# Redesigning a nanobody against copper resistance protein C

The target is copper resistance protein C from Panacagrimonas perspica: MHRRTSALLRLLATVALFAASLGTAWAHAALTKSSPGNREVLAKSPANIHLQFNEKVEAKFSTVSIEDAKGQKLALPAPTASPDDAYGLDVAVPAILADGRYTVKYRVLSQDGHVIERSFAFTLKTATSESAAPTTP

The starting binder is a nanobody of 117 residues: QVQLVESGGGLVQAGDSLRLSCAASGRTVTFEVMGWFRQAPGKERERVASIVWSSGSTDYADSVKGRFTISRDNAKRTLYLQMNTLKPEDTAVYYCAAIDYSSNLYWGQGTQVTVSS

The two are predicted to dock like this:
């Protein structure tokens, strides 16, 4: 007479092993959060780009760039490690950006040697830029 | 093709010194930053030291500051790591890394450093 509990225990063990395998695949370096966020519409020109990762990162071996809607690359300083956070990178944005869509491109080296290379976009839509734009004589 | 080849690793006693070299060969590229990483058994790889090619600016992990010196020879396209006052905790495979101005990342194959007490 077969015990149905044995079949359930084998199924649970199989699911656990499969879930563990998915967990190891999930250990790849990845962006977990950003400011500006992907597809975010900002009301103010950002002073900083923050990138948060699931692994510790090496700022000096990482690059971050931003392109406007025409594909023009904007000069940015080199990224720096976030204060008291080895999982974060910060990039100063020294210029006041014009309204429009921007693409953030990043290639980040994690401290354990994984490369993370991706992009995302945000849109800047300021009321001040549209309503207060000076009319040049 | 660009290749980075490390050399100078070995077995030494605590308190000894070693000098690691990383020679760049193959296609000539202009490096922006070069550095040394290490991975001890059972640990994550970690940055040891880096140098900015153009300015010569260096940075060191806290654990090696004052004991290790990174330098380079532009003419030989060679990166160095002078490791003084070695400790058993410095035991690791040491890797050379470089990034060029086109954002290409290069790694060496590593050289073993073993420090016995």
């Amino acid at each position: 007479m077969h015990r149905r509990t044995s079949a359930l225990l084998r199924l649970l063990a199989t699911v656990a092993l499969f879930a563990a395998s998915l967990g190891t695949a999930w250990a790849h370096a990845a962006l977990t959060k950003s400011s500006p966020g992907n597809r975010e519409v900002l009301a103010k020109s950002p002073a900083n780009i923050h990138l948060q990762f699931n692994e510790k990162v090496e700022a000096k071996f990482s690059t971050v760039s931003i392109e406007d809607a025409k594909g023009q690359k904007l000069a940015l300083p080199a990224p720096t490690a976030s204060p008291d956070d080895a999982y974060g990178l910060d990039v100063a944005v020294p210029a006041i950006l014009a309204d429009g869509r921007y693409t953030v491109k990043y290639r980040v080296l994690s401290q354990d040697g994984h490369v993370i290379e991706r992009s995302f976009a945000f849109t800047l839509k300021t009321a001040t830029s549209e309503s207060a734009a000076p009319t040049t004589p | 093709q660009v290749q980075l080849v490390e050399s100078g690793g070995g077995l030494v006693q605590a308190g000894d010194s070693l000098r690691l070299s990383c020679a760049a060969s193959g296609r000539t590229v202009t490096f922006e930053v070069m550095g040394w990483f290490r991975q001890a058994p059972g640990k994550e790889r970690e940055r040891v030291a880096s140098i900015v090619w153009s300015s010569g600016s260096t940075d060191y992990a806290d654990s090696v500051k004052g004991r290790f010196t990174i330098s380079r020879d532009n003419a030989k396209r060679t990166l160095y790591l002078q490791m003084n006052t070695l400790k058993p905790e410095d035991t690791a495979v040491y890797y050379c890394a470089a990034i060029d101005y086109s954002s290409n990342l290069y790694w060496g194959q590593g050289t073993q450093v073993t420090v016995s007490s």

All structures and binding effects described here are computed, not measured. Residues are numbered sequentially along each chain, rather than by an antibody convention.

## The site

The nanobody starts on a patch of target strands and loops. Binder Val33, Phe37 and Ile99 gather around target Phe61, while binder Phe37, Leu105 and Trp107 lie against target Leu109. Binder Arg47 forms a salt bridge with target Glu58, and the backbone of binder Ser103 hydrogen-bonds to target Arg107.

Each candidate is compared with its parent, the best design so far. All replacements are in the binder.

## Asp59→Glu + Asn104→Trp

Asp59 in CDR2 grazes target Lys60, and Asn104 in CDR3 grazes target Arg107. The candidate comes out behind in the prediction. It has no reliable pose, so although both side chains grow, neither can be singled out as the cause.

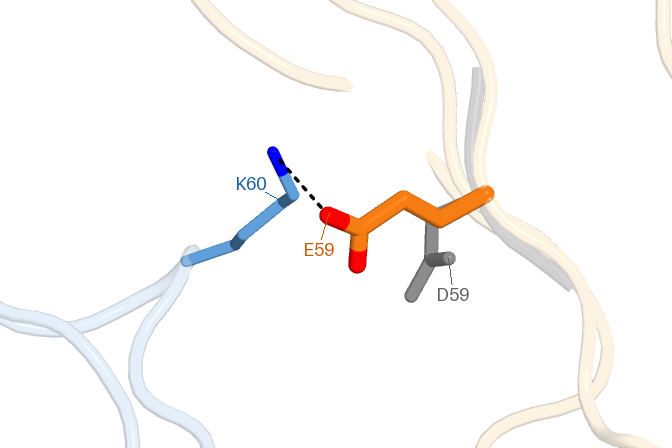
Asp59→Glu beside target Lys60, with the old side chain gray, the new one orange and target residues blue. Throughout, dashed lines are the polar contacts of just the one model drawn; the text counts only contacts that most of the models share.

## Gly35→Phe + Ile99→Leu

Gly35 in CDR1 scarcely reaches target Phe61, against which Ile99 in CDR3 rests. Together, the replacements are predicted to boost binding greatly, and this candidate becomes the parent.

The pose shifts. Phe35 contacts target Phe61 and Leu109, while Leu99 only brushes target Arg107 and Val115. Binder Glu32 gains a salt bridge to target Arg107, Ser50 meets target Phe61, and Phe37 meets target Asp112. Binder Phe37 and Trp107 leave target Leu109, and Ser103 loses its backbone hydrogen bond. A ring in place of glycine plausibly fills a hydrophobic gap, though this pair alone cannot apportion the credit.

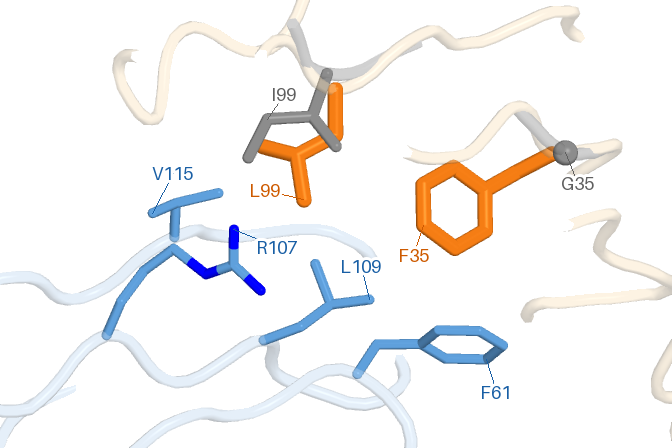
Gly35→Phe and Ile99→Leu among target Phe61, Arg107, Leu109 and Val115.

## Ser50→Phe + Leu99→Tyr

Ser50 in CDR2 sits against target Phe61, and Leu99 lightly touches target Arg107 and Val115. In the prediction, this candidate scores below the parent.

The nanobody takes a different pose, with Phe50 against target Ala43 and Lys44. Tyr99 hydrogen-bonds to the target's Asp99 and contacts its Lys125 and Ala127. One or both rings may be too bulky for the previous site.

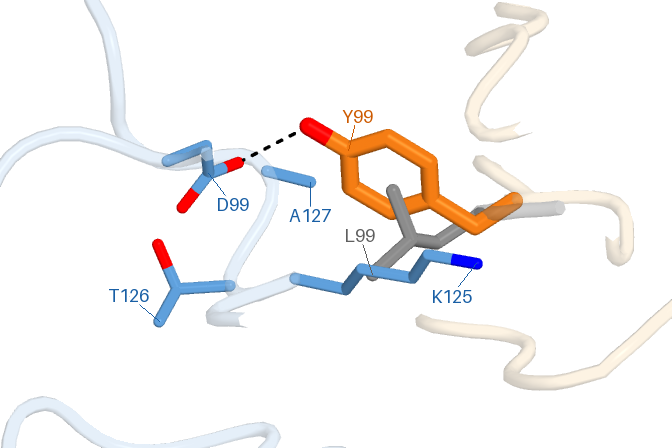
Leu99→Tyr with target Asp99, Lys125, Thr126 and Ala127.

## Leu99→Arg

Here Leu99, at the fringe of target Arg107 and Val115, changes alone. The replacement is predicted to be severely damaging, and no dependable pose emerges. A long, positive side chain probably fits poorly between another arginine and a hydrophobic valine.

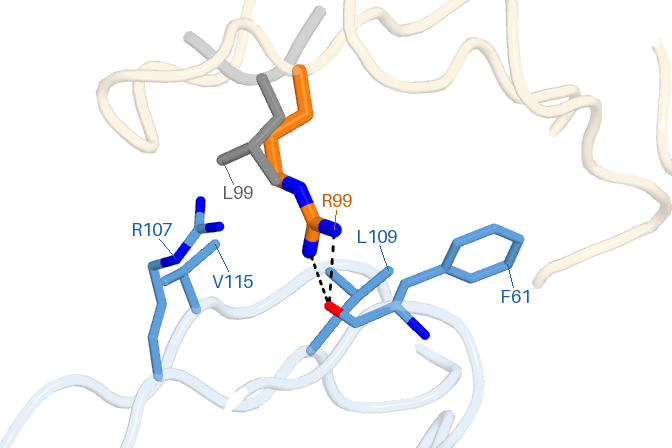
Leu99→Arg near target Phe61, Arg107, Leu109 and Val115.

## Leu99→Phe

Phenylalanine keeps the hydrophobic character of the leucine that skims target Arg107 and Val115. Predicted binding diminishes sharply.

Phe99 lies against target Arg107, Leu109 and Val115, so added contact does not explain the result. Every larger residue tried here appears in a poorer candidate, which suggests limited room.

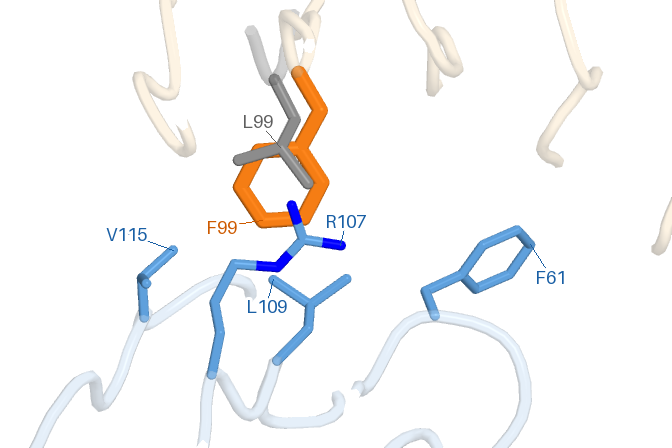
Leu99→Phe beside target Phe61, Arg107, Leu109 and Val115.

## Phe35→Ile + Asp59→Thr

Phe35 contacts target Phe61 and Leu109. In this parent, Asp59 forms a salt bridge with target Lys60, despite lying near the like charge of target Glu58. The pair is predicted to destabilize the complex strongly.

The model finds no convincing pose. Losing the ring, the charge or both could be responsible.

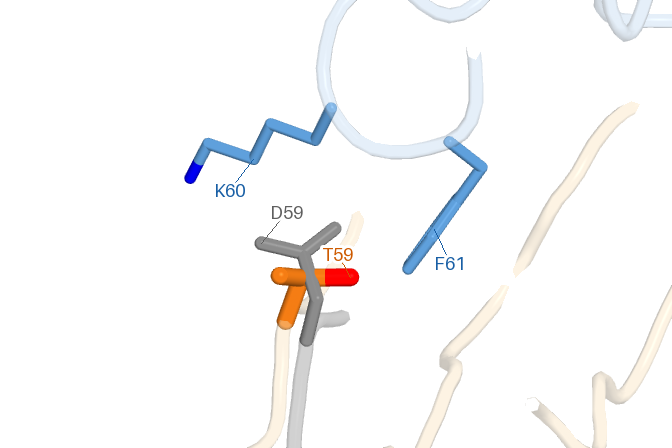
Asp59→Thr next to target Lys60 and Phe61.

## Val33→Pro

Val33 in CDR1 rests on target Phe61. With proline there, the design falls far behind in the prediction.

Pro33 still contacts Phe61, but binder Glu32 loses its salt bridge to target Arg107, and Asp59 no longer lies against target Lys60. Proline restricts the backbone and lacks an amide hydrogen, so it may distort the segment that positions Glu32.

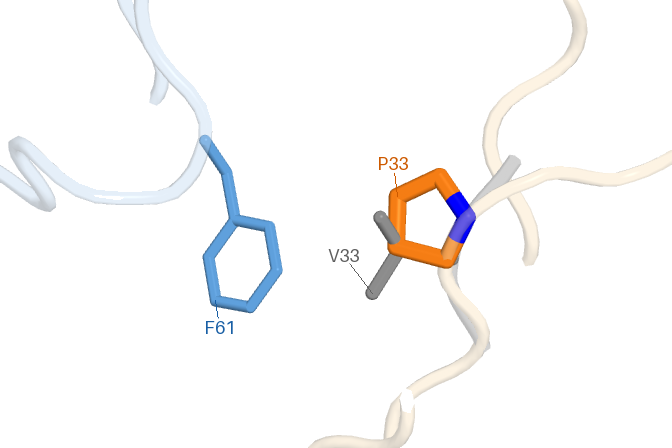
Val33→Pro beside target Phe61.

## Phe35→Gly

This reversal removes the ring spanning target Phe61 and Leu109 while keeping Leu99. It is predicted to diminish binding greatly.

Gly35 hardly reaches Phe61, and the pose slips toward the starting arrangement. Binder Phe37 leaves target Asp112 and Gly113 for Glu58, Arg45 settles against target Asp112, and Leu99 moves onto target Phe61. The salt bridge from binder Glu32 disappears. This candidate isolates Phe35: Leu99 cannot sustain the earlier gain without it, probably because the ring both fills space and sets the pose.

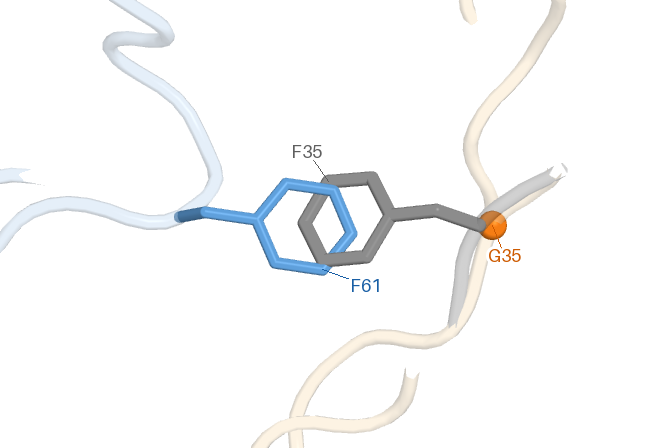
Phe35→Gly beside target Phe61.

## Glu32→Trp

Glu32 in CDR1 pairs with target Arg107 through a salt bridge. The modelled candidate scores far below the parent and has no reliable pose. Tryptophan removes the complementary charge and adds bulk, and either could unsettle the interface.

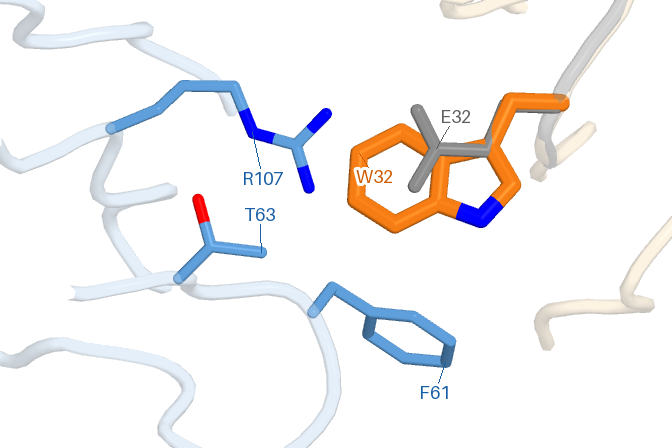
Glu32→Trp near target Phe61, Thr63 and Arg107.

## Phe35→Gly + Ser55→Asp

Phe35 covers target Phe61 and Leu109, whereas Ser55 in CDR2 has no consistent target partner. The combination is predicted to be highly damaging, and its pose is uncertain. Removing Phe35 alone already causes a large loss, so little can be learned about Asp55 except that it offers no rescue.

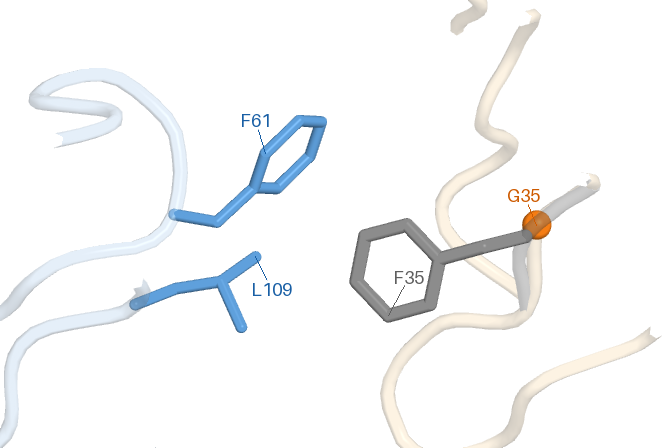
Phe35→Gly with target Phe61 and Leu109.

## Phe35→Tyr + Ser50→His

Both original residues contact target Phe61, and Phe35 also reaches target Leu109. The candidate comes out well behind in the prediction, without a trustworthy pose. The tyrosine hydroxyl may be unwelcome on this hydrophobic surface, or histidine may crowd Phe61; the two effects cannot be separated.

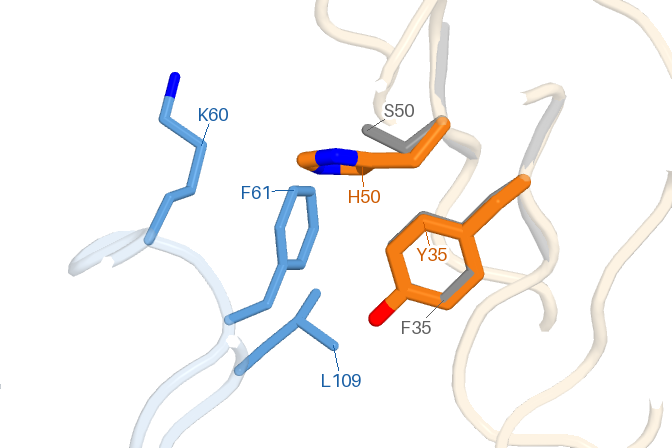
Phe35→Tyr and Ser50→His near target Lys60, Phe61 and Leu109.

## Asp100→Trp + Leu105→Asn

In CDR3, Asp100 just reaches target Arg107, while Leu105 lies across target Gly113 and Val115. These replacements are predicted to destabilize the complex markedly.

Trp100 makes only glancing contact with Arg107 despite its size, and Asn105 merely brushes Val115. Binder Ser103 also loses its contact with target Arg107 and its hydrogen bond to target Glu117. Polar asparagine may cover the valine poorly, but the change at position 100 could equally disturb the loop.

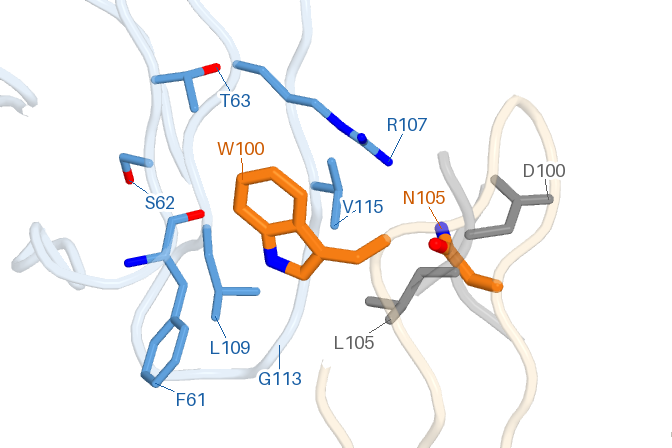
Asp100→Trp and Leu105→Asn with target Arg107, Leu109, Gly113 and Val115.

## Glu32→Tyr + Phe35→Ile

Glu32 supplies the salt bridge to target Arg107, and Phe35 sits on target Phe61 and Leu109. The candidate scores far below the parent in the prediction, with no credible pose. Both positions have proved sensitive when changed alone, so the lost charge and the lost ring may each contribute.

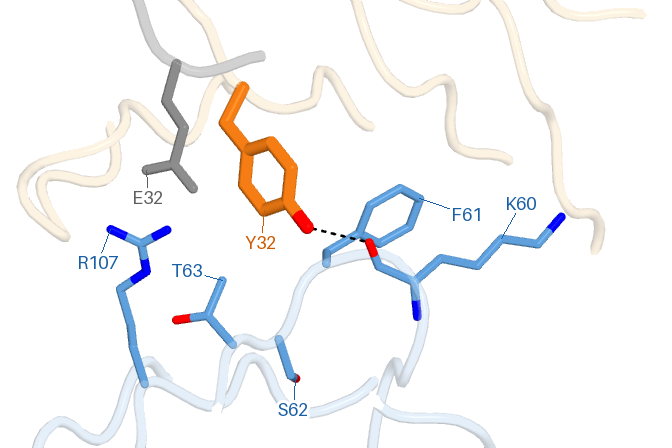
Glu32→Tyr near target Lys60, Phe61, Ser62, Thr63 and Arg107.

## Val52→Thr

Val52 in CDR2 makes marginal contact with target Phe61. The replacement is predicted to be tolerated, with essentially no change, and the parent is retained. Thr52 has no steady target partner. Exchanging a methyl for a hydroxyl probably matters little at the rim of the interface.

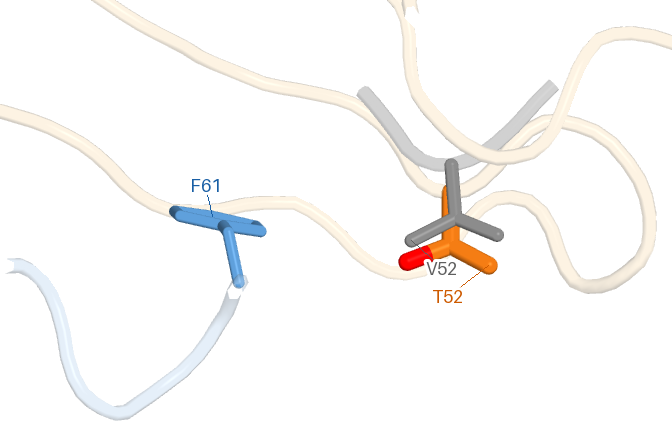
Val52→Thr near target Phe61.

## Ser50→Ala

Ser50 lies against target Phe61. Alanine is predicted to be advantageous, and this candidate becomes the parent.

Ala50 keeps the contact, and binder Asp59 now reaches Phe61 too. Binder Arg47 loses its close packing against target Glu58 but holds a salt bridge to it. A small nonpolar side chain probably suits the ring better than a hydroxyl, which is costly to bury without a partner.

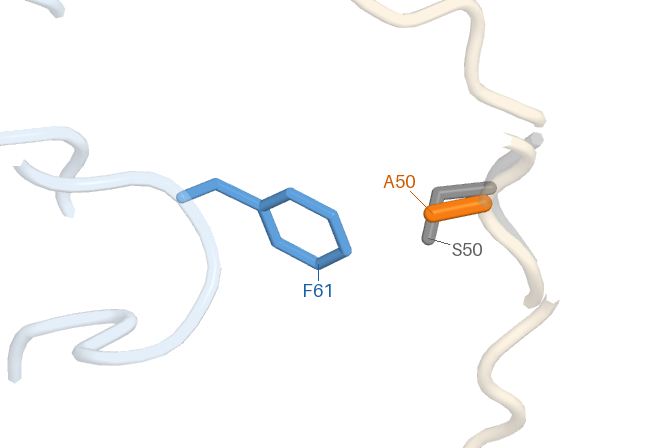
Ser50→Ala against target Phe61.

## The resulting design

The best design carries Gly35→Phe + Ser50→Ala + Ile99→Leu: QVQLVESGGGLVQAGDSLRLSCAASGRTVTFEVMFWFRQAPGKERERVAAIVWSSGSTDYADSVKGRFTISRDNAKRTLYLQMNTLKPEDTAVYYCAALDYSSNLYWGQGTQVTVSS

It comes out far ahead of the starting nanobody in the prediction, although confidence in its modelled interface is only moderate.

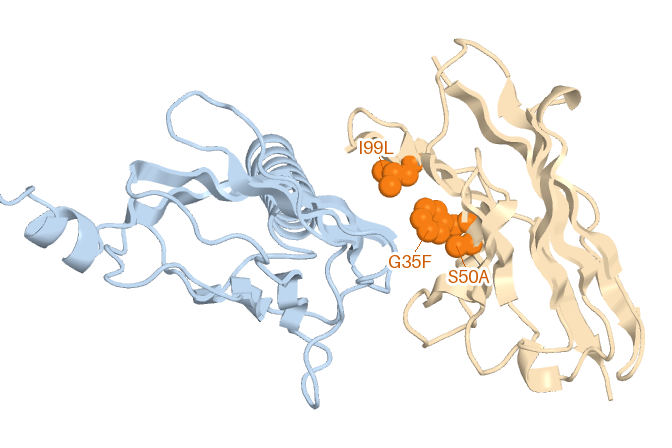
The final complex, with the target pale blue, the binder pale orange and the side chains that differ from the start as orange spheres.

## What this target wants from a binder

The predictions favor a close-fitting hydrophobic cover for target Phe61 and Leu109. Binder Phe35 spans both, while Val33 and a small, nonpolar Ala50 flank Phe61. Leucine is favored over arginine or phenylalanine at binder position 99, though its advantage over isoleucine is not established. Nearby, binder Leu105 covers target Gly113 and Val115, and framework Phe37 and Trp107 also meet Gly113.

Around this core, the favored model pairs binder Glu32 with target Arg107, Arg47 with target Glu58, and Asp59 with target Lys60. Binder Ser103 hydrogen-bonds to target Glu117, and Arg45 to the backbone of target Asp112. Of these polar binder residues, only Glu32 is tested by a single replacement.

The predictions argue against removing Phe35, placing proline at 33, trading Glu32 for an aromatic residue, or enlarging residue 99. Rings at 50 and asparagine at 105 also look unfavorable, though they appear only alongside other changes. Position 52 accepts valine or threonine.